# Editing a minibinder against a Bacteroidota outer membrane insertion C-signal

The starting design is a 63-residue minibinder whose two helices lie against a helix and a sheet of strands in its target, the outer membrane insertion C-signal protein from Bacteroidota (possibly a single domain of it).

Target: MKRVFIAAFLLLTMNSLQAQISPRVFGLRLSGNGSVSGAEISMQQELGMRSRMELDAGYRGNENVKRIYTTGMYHWYRNIHGGLYWFAGPGGSIGMYNDYKKGYYFNVALGTQIGVEYNLSELSVPLLLSFDVRGLYDFMGDDPGMGWGYALGIRYTLDW

Starting design: DDEREALLIRLFILEGRKIFLTMSIAFIESDDDEDEELDERLFEAAVETTAAQIEVVEELRRQ

The predicted pose of the binder on its target:
């Protein structure tokens, strides 16, 4: 218990150091692939004029396996029209699984993401709505291989 | 410039690593059969990651 509090404190202190960077976006990303669904806390931060980084942290599970994971994606993004944007880029994910018989073990995945998003700022609403598809290759899980998934996201735009 | 963007990408990778380590520690510590050795290793990694992140922030300030 004590270590998780200290680790969370370390996480929070570095976030305040990063607060001077471009506008932040955070919210929820709900994902699935037809058989498994999950929920993620998601955040995005601009890196340059047309690039950004997305970090997602989430939980996914079923009756037999519980897993946590963190995904980082690098985006190129471009305006289509008005508030509508597309984005695409590479990224990766790391996860920890707790299997009933095997205990704790890790997974690493690499892949790509593509999606569209609509920024409701034109309507004076500080929300982003998104739809994306990811293809990730799992290296170390129970069943290594290519996995596909899709997600819907709702995120708030924050000014600092 | 390319060097600044590389440092920002590095910084975000380190932040993602910290998030994962923090979640993993919470995941293990919530379990009745807590693995204390794994917990210790993950915490040490979190401290090292924070130290590396500080170095990246200092390098960004010099630019």
């Amino acid at each position: 218990m004590k270590r998780v509090f200290i680790a969370a404190f370390l996480l929070l202190t570095m976030n305040s150091l990063q607060a001077q960077i471009s506008p932040r976006v955070f919210g929820l990303r709900l994902s699935g692939n037809g058989s498994v669904s999950g929920a993620e806390i998601s955040m995005q931060q601009e890196l340059g004029m047309r690039s950004r980084m997305e970090l997602d942290a989430g939980y996914r599970g079923n009756e037999n396996v519980k897993r946590i994971y963190t995904t980082g994606m690098y985006h190129w993004y471009r305006n289509i029209h008005g508030g509508l944007y597309w984005f695409a880029g590479p990224g990766g994910s790391i996860g920890m699984y707790n299997d009933y018989k095997k205990g704790y073990y890790f997974n690493v995945a690499l892949g790509t993401q593509i999606g569209v998003e609509y920024n409701l700022s034109e309507l004076s609403v500080p929300l982003l709505l998104s739809f994306d598809v990811r293809g990730l290759y799992d290296f170390m899980g129970d069943d290594p291989g290519m996995g596909w998934g899709y997600a819907l996201g709702i995120r708030y735009t924050l000014d600092w | 410039d390319d060097e600044r963007e590389a440092l920002l990408i590095r910084l975000f990778i380190l932040e993602g690593r910290k998030i994962f380590l923090t979640m993993s520690i919470a995941f293990i510590e919530s379990d009745d059969d807590e693995d204390e050795e794994l917990d210790e290793r993950l915490f040490e990694a979190a401290v090292e990651t924070t130290a590396a992140q500080i170095e990246v922030v200092e390098e960004l300030r010099r630019q």

The binder's first helix sets Phe12, Phe20, Met23 and Phe27 against the strands, while Lys18, Thr22 and Ile25 face the target's N-terminal helix. The second binder helix follows that same target helix from Arg3 to Met14.

All structures and binding effects here come from computation rather than measurement. Each candidate is made from, and compared with, the baseline, meaning the best design so far.

## Candidate 1

What does E15K/E40D do, with one edit in each helix?

Prediction: The pair is predicted to impair binding severely and is dropped. In the baseline, binder Glu15 hydrogen-bonds to target Gln18, and binder Glu40 forms a salt bridge with target Arg3. The candidate cannot be placed reliably on the target. Either reversing the first charge or shortening the second side chain could be responsible.

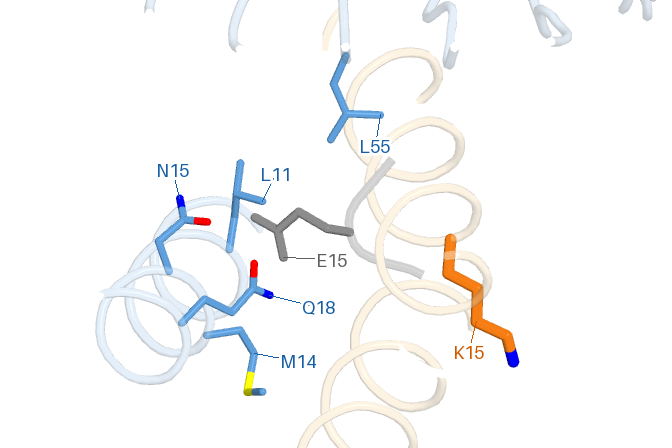
E15K laid onto the baseline pose near target Asn15, Gln18 and Leu55, with the old side chain gray, the new one orange and target residues blue. Here and below, any dashes link polar atoms that lie close in one sampled model; the description keeps to bonds found in a majority of the models.

## Candidate 2

How does K18E/D31S fare?

Prediction: It is predicted to improve binding and becomes the baseline. Binder Lys18 touched target Leu11 and Met14 and hydrogen-bonded to the Leu10 backbone, whereas Glu18 keeps only Leu11. In the binder's loop, Ser31 preserves the hydrogen bond to target Tyr104. Elsewhere, binder Glu15 gains a hydrogen bond to target Asn15 and a salt bridge to Arg24, and binder Phe20 reaches target Ile68. The benefit may come from this resettling, and neither edit can be credited alone.

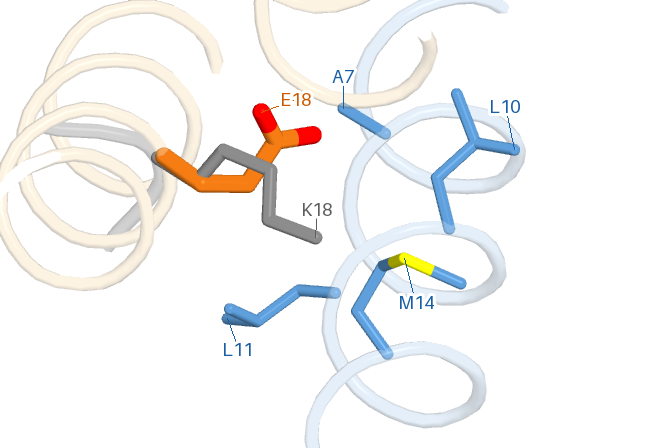
K18E beside target Leu10, Leu11 and Met14.

## Candidate 3

What follows from L8E, early in the first helix?

Prediction: This edit is predicted to impair binding sharply, so Leu8 stays. The leucine rests against Leu47 in a target loop, and with glutamate no dependable complex emerges. A charge is probably a poor partner for that hydrophobic side chain.

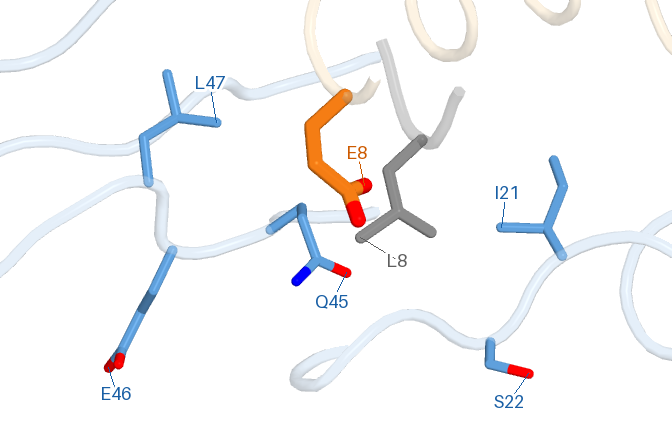
L8E near target Ile21, Gln45 and Leu47.

## Candidate 4

What happens when F20M replaces a ring with a flexible chain?

Prediction: Binding is predicted to stay about the same, and Phe20 remains. Its ring lies across target Ile68, Thr70, Ile94, Gly95, Met96 and Phe106. Methionine covers nearly the same patch, losing Phe106 and adding Tyr69, which suggests that hydrophobic coverage matters more here than aromaticity.

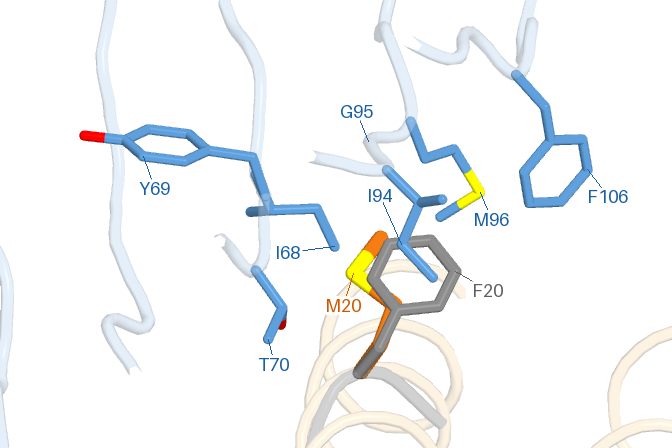
F20M against target Ile68, Thr70, Ile94, Met96 and Phe106.

## Candidate 5

How does the interface respond to the added bulk of S24W?

Prediction: Little change in binding is expected, and the edit is left out. Binder Ser24 touches target Met96, and tryptophan extends that contact to Phe106. Meanwhile, binder Ser31 loses its hydrogen bond to target Tyr104, so gain and loss may cancel.

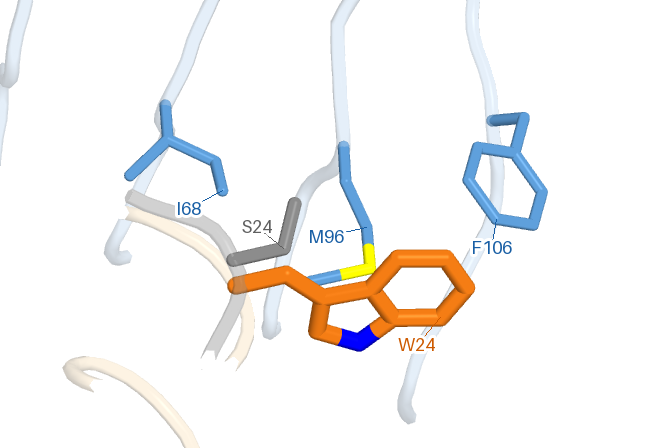
S24W beside target Ile68, Met96 and Phe106.

## Candidate 6

What does A26M change, late in the first helix?

Prediction: Modelled binding is essentially unchanged, so Ala26 stays. Both side chains meet only target Val4, and the longer methionine finds no additional partner.

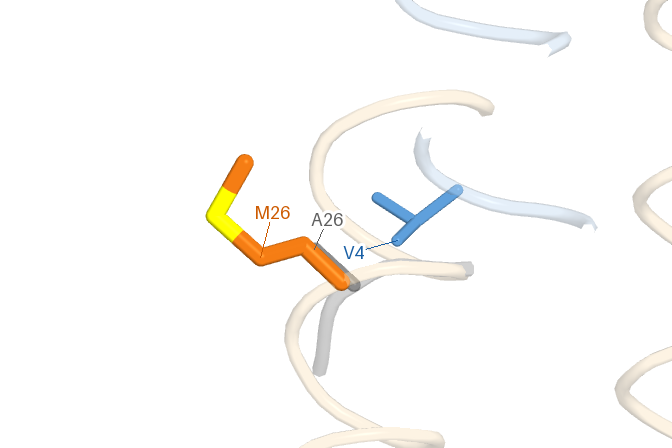
A26M next to target Val4.

## Candidate 7

What comes of introducing a polar side chain with I19N?

Prediction: Predicted binding holds level, and Ile19 is retained. Isoleucine leans on Leu11 in the target helix, while asparagine instead hydrogen-bonds to Thr70 in the sheet. Binder Met23 also picks up target Gly58. These contacts seem to compensate for the lost hydrophobic one.

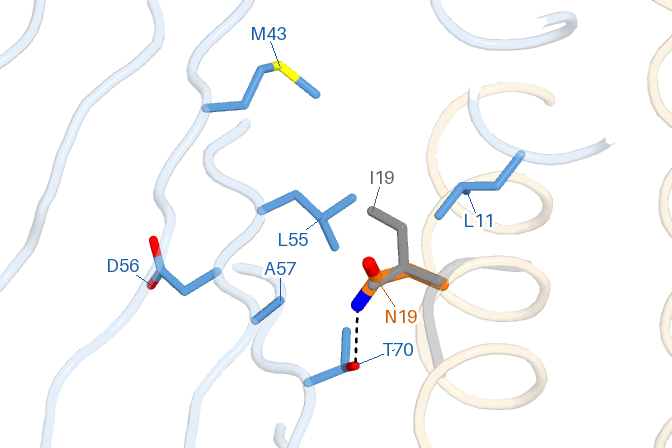
I19N among target Leu11, Leu55 and Thr70.

## Candidate 8

What is the effect of T22P?

Prediction: It is predicted to impair binding greatly and is discarded. Binder Thr22 nestles against target Ala7, Ala8 and Leu11, but the proline version has no trustworthy placement. Proline lacks the backbone NH needed for helical hydrogen bonding, so it probably distorts the first helix within the interface.

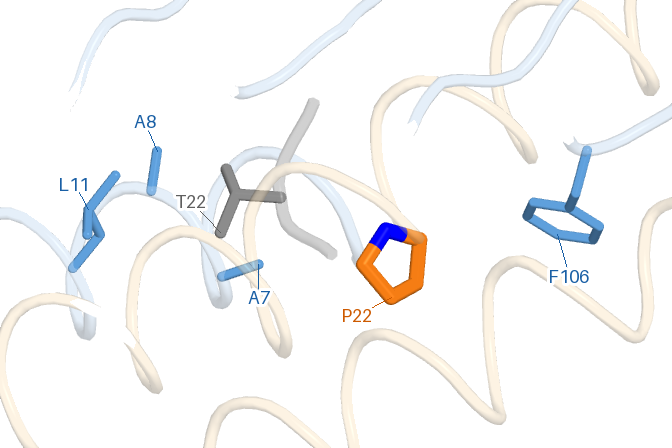
T22P laid onto the baseline pose near target Ala7, Ala8 and Leu11.

## Candidate 9

What happens when F12A trims a ring to a methyl group?

Prediction: The edit is predicted to improve binding and joins the baseline. Binder Phe12 contacted target Met53, Glu54 and Leu55, and alanine retains only Met53. Farther along, binder Met23 gains target Gly58. The contacts alone do not explain the result, though removing the ring may let the helix settle more comfortably on the sheet.

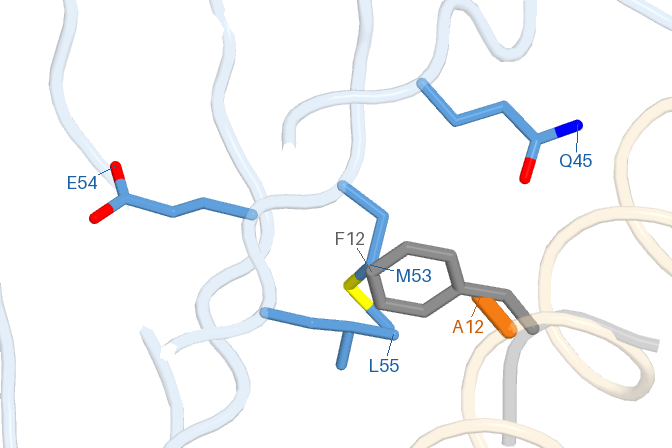
F12A facing target Met53, Glu54 and Leu55.

## Candidate 10

Where does E5K/I13V leave the design?

Prediction: Binding is expected to be much the same, and neither edit is kept. Like binder Glu5, Lys5 hydrogen-bonds to target Ser51 and Tyr74, whose hydroxyls can donate or accept. Its other contacts shift from target Leu47 to Met49 and Tyr74. Binder Ile13 only grazed target Met53, and Val13 has no lasting partner. Binder Ser31 loses a hydrogen bond to target Asn98, with no evident net cost.

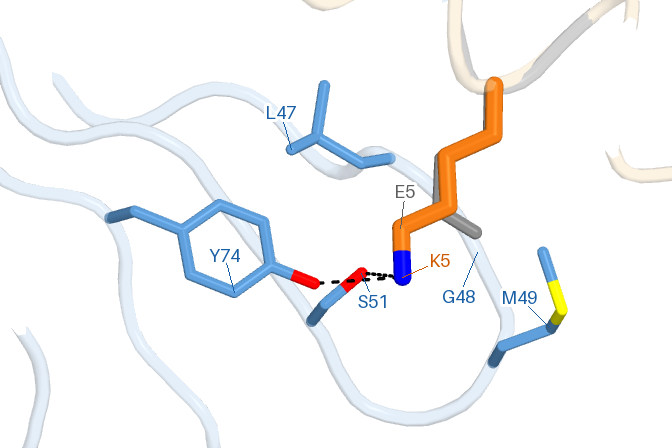
E5K near target Leu47, Met49, Ser51 and Tyr74.

## Candidate 11

How does E40L, in the second helix, turn out?

Prediction: It is predicted to impair binding heavily, so Glu40 stays. In this baseline the glutamate lies against target Arg3, though without its original salt bridge. With leucine, the binder's position becomes uncertain. Negative charge near the arginine may still matter, and candidate 1 cannot show whether aspartate would serve, since it also changed position 15.

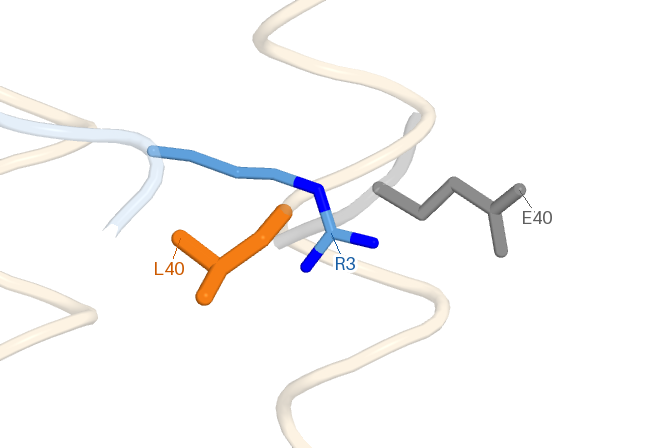
E40L laid onto the baseline pose beside target Arg3.

## Candidate 12

What does E15W do where the target's helix meets its strands?

Prediction: Tryptophan is predicted to impair binding and is not adopted. Binder Glu15 has a hydrogen bond to target Asn15 and a salt bridge to Arg24. Trp15 trades these for a hydrogen bond to the target's Leu11 backbone and broad contact that includes Met14, Phe26 and Met43. However, binder Met23 loses target Gly58, and the binder's loop loses hydrogen bonds to target Asn98 and Tyr104. The large ring may gain local contact by displacing the rest of the binder.

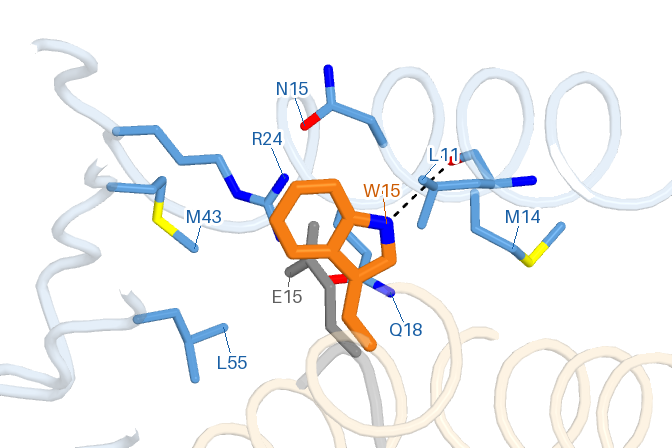
E15W among target Leu11, Asn15, Gln18, Arg24 and Leu55.

## Candidate 13

And what about E15N at the same position?

Prediction: Asparagine is predicted to improve binding and is carried forward. It exchanges the glutamate's links to target Asn15 and Arg24 for hydrogen bonds to target Gln18 and Gln45. Binder Ile19 shifts from target Leu11 to Leu55, and binder Gln53 loses its hydrogen bond to target Gln18. A compact, neutral amide appears to suit this polar site better than glutamate or tryptophan. Lysine was never tried alone.

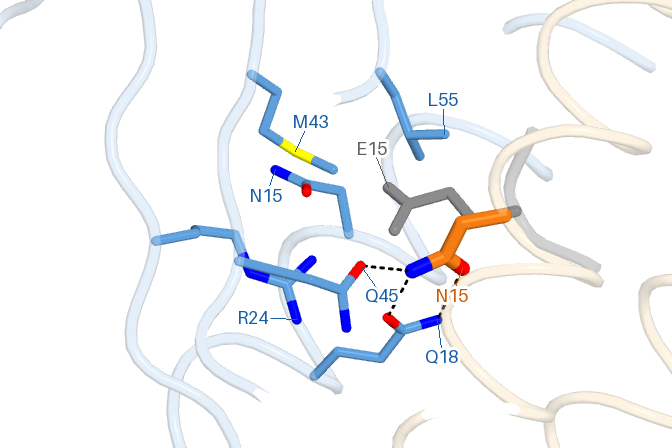
E15N near target Gln18, Arg24 and Gln45.

## Candidate 14

What results from S24V?

Prediction: This edit is predicted to impair binding drastically, and Ser24 remains. The serine sits against target Met96, while the valine version yields no reliable arrangement. Size alone is an unlikely cause, because tryptophan was tolerated on an earlier baseline. Valine branches right beside the backbone, which may strain the helix or crowd Met96.

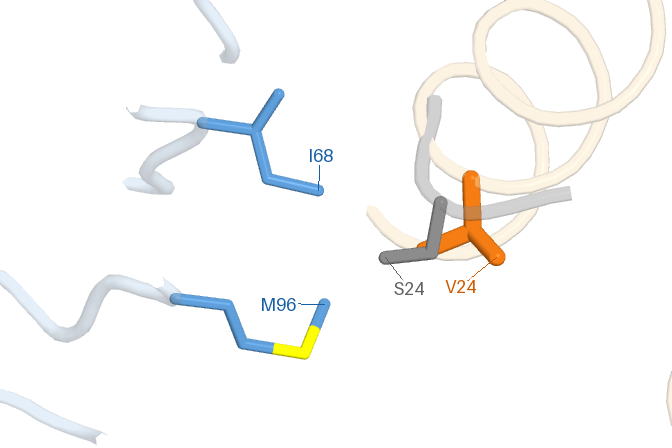
S24V beside target Ile68 and Met96.

## Candidate 15

What does shortening an acidic side chain with E36D do?

Prediction: Computed binding hardly moves, so Glu36 stays. Either acid forms a salt bridge from the second helix to target Arg3. New contacts from binder Ile9 to target Tyr74 and binder Ile19 to target Leu11 bring no clear benefit.

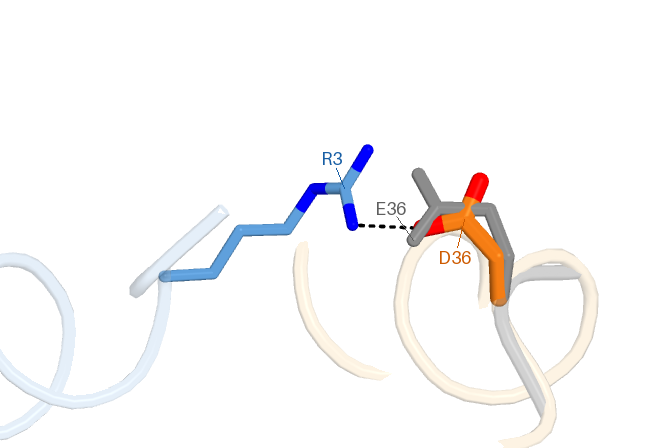
E36D next to target Arg3.

## Candidate 16

How does the combination R10E/E36D compare?

Prediction: It is predicted to leave binding about where it was, and the baseline stands. Binder position 10 has no persistent target contact with either charge, and Asp36 maintains the salt bridge to target Arg3. Binder Ile19 gains target Leu11 and Thr70, while the backbone of binder Glu29 loses its hydrogen bond to target Lys2.

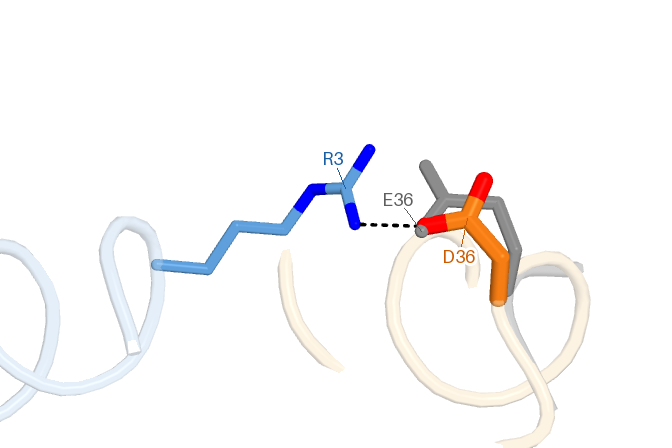
E36D, from R10E/E36D, beside target Arg3.

## Candidate 17

What happens with E36D/L42F, both in the second helix?

Prediction: The pair is predicted to impair binding severely and is set aside. In the baseline, binder Glu36 pairs with target Arg3 and binder Leu42 makes no sustained target contact. The candidate has no convincing bound position. Since E36D was tolerated alone, suspicion falls on L42F or the combination. Interface contacts do not explain this, but the larger ring might disturb the binder's own fold.

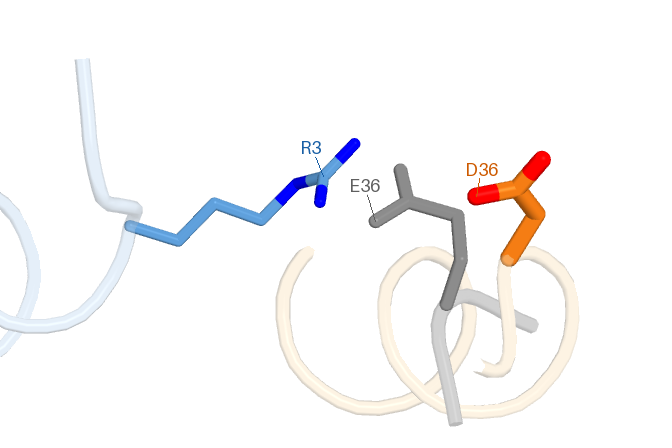
E36D, from E36D/L42F, laid onto the baseline pose beside target Arg3.

## The final design

The best design is candidate 13, which carries F12A/E15N/K18E/D31S and is predicted to bind far better than the starting design.

Final sequence: DDEREALLIRLAILNGREIFLTMSIAFIESSDDEDEELDERLFEAAVETTAAQIEVVEELRRQ

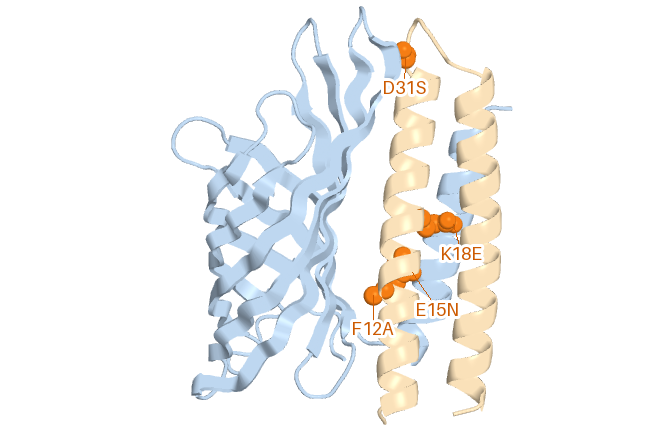
The whole final complex, with the target pale blue, the binder pale orange and side chains that differ from the start as orange spheres.

## What this target wants from a binder

The predictions favor an unbroken first helix with a hydrophobic face. Binder Leu8 and Ile9 meet target Leu47, while binder Ile19, Phe20, Met23, Phe27 and Ile28 cover the sheet around target Leu55, Ile68 and Met96. Methionine also serves at position 20. Binder Thr22, Ile25, Phe43, Thr50 and Ile54 line the target's helix.

They also favor alanine over phenylalanine at binder position 12, and a small amide at 15 to link target Gln18 and Gln45. Binder Glu18 and Ser31 are supported only as a pair, with the serine hydrogen-bonding to target Asn98 and Tyr104. Acidic binder residues at 36, 39 and 40 surround target Arg3, and either acid suits position 36.

On the binder, the predictions argue against a negative charge at 8, tryptophan at 15, proline at 22, valine at 24 and leucine at 40, as well as the pairs E15K/E40D and E36D/L42F. Overall, they favor side chains that fit their site over larger ones that merely touch more of the target.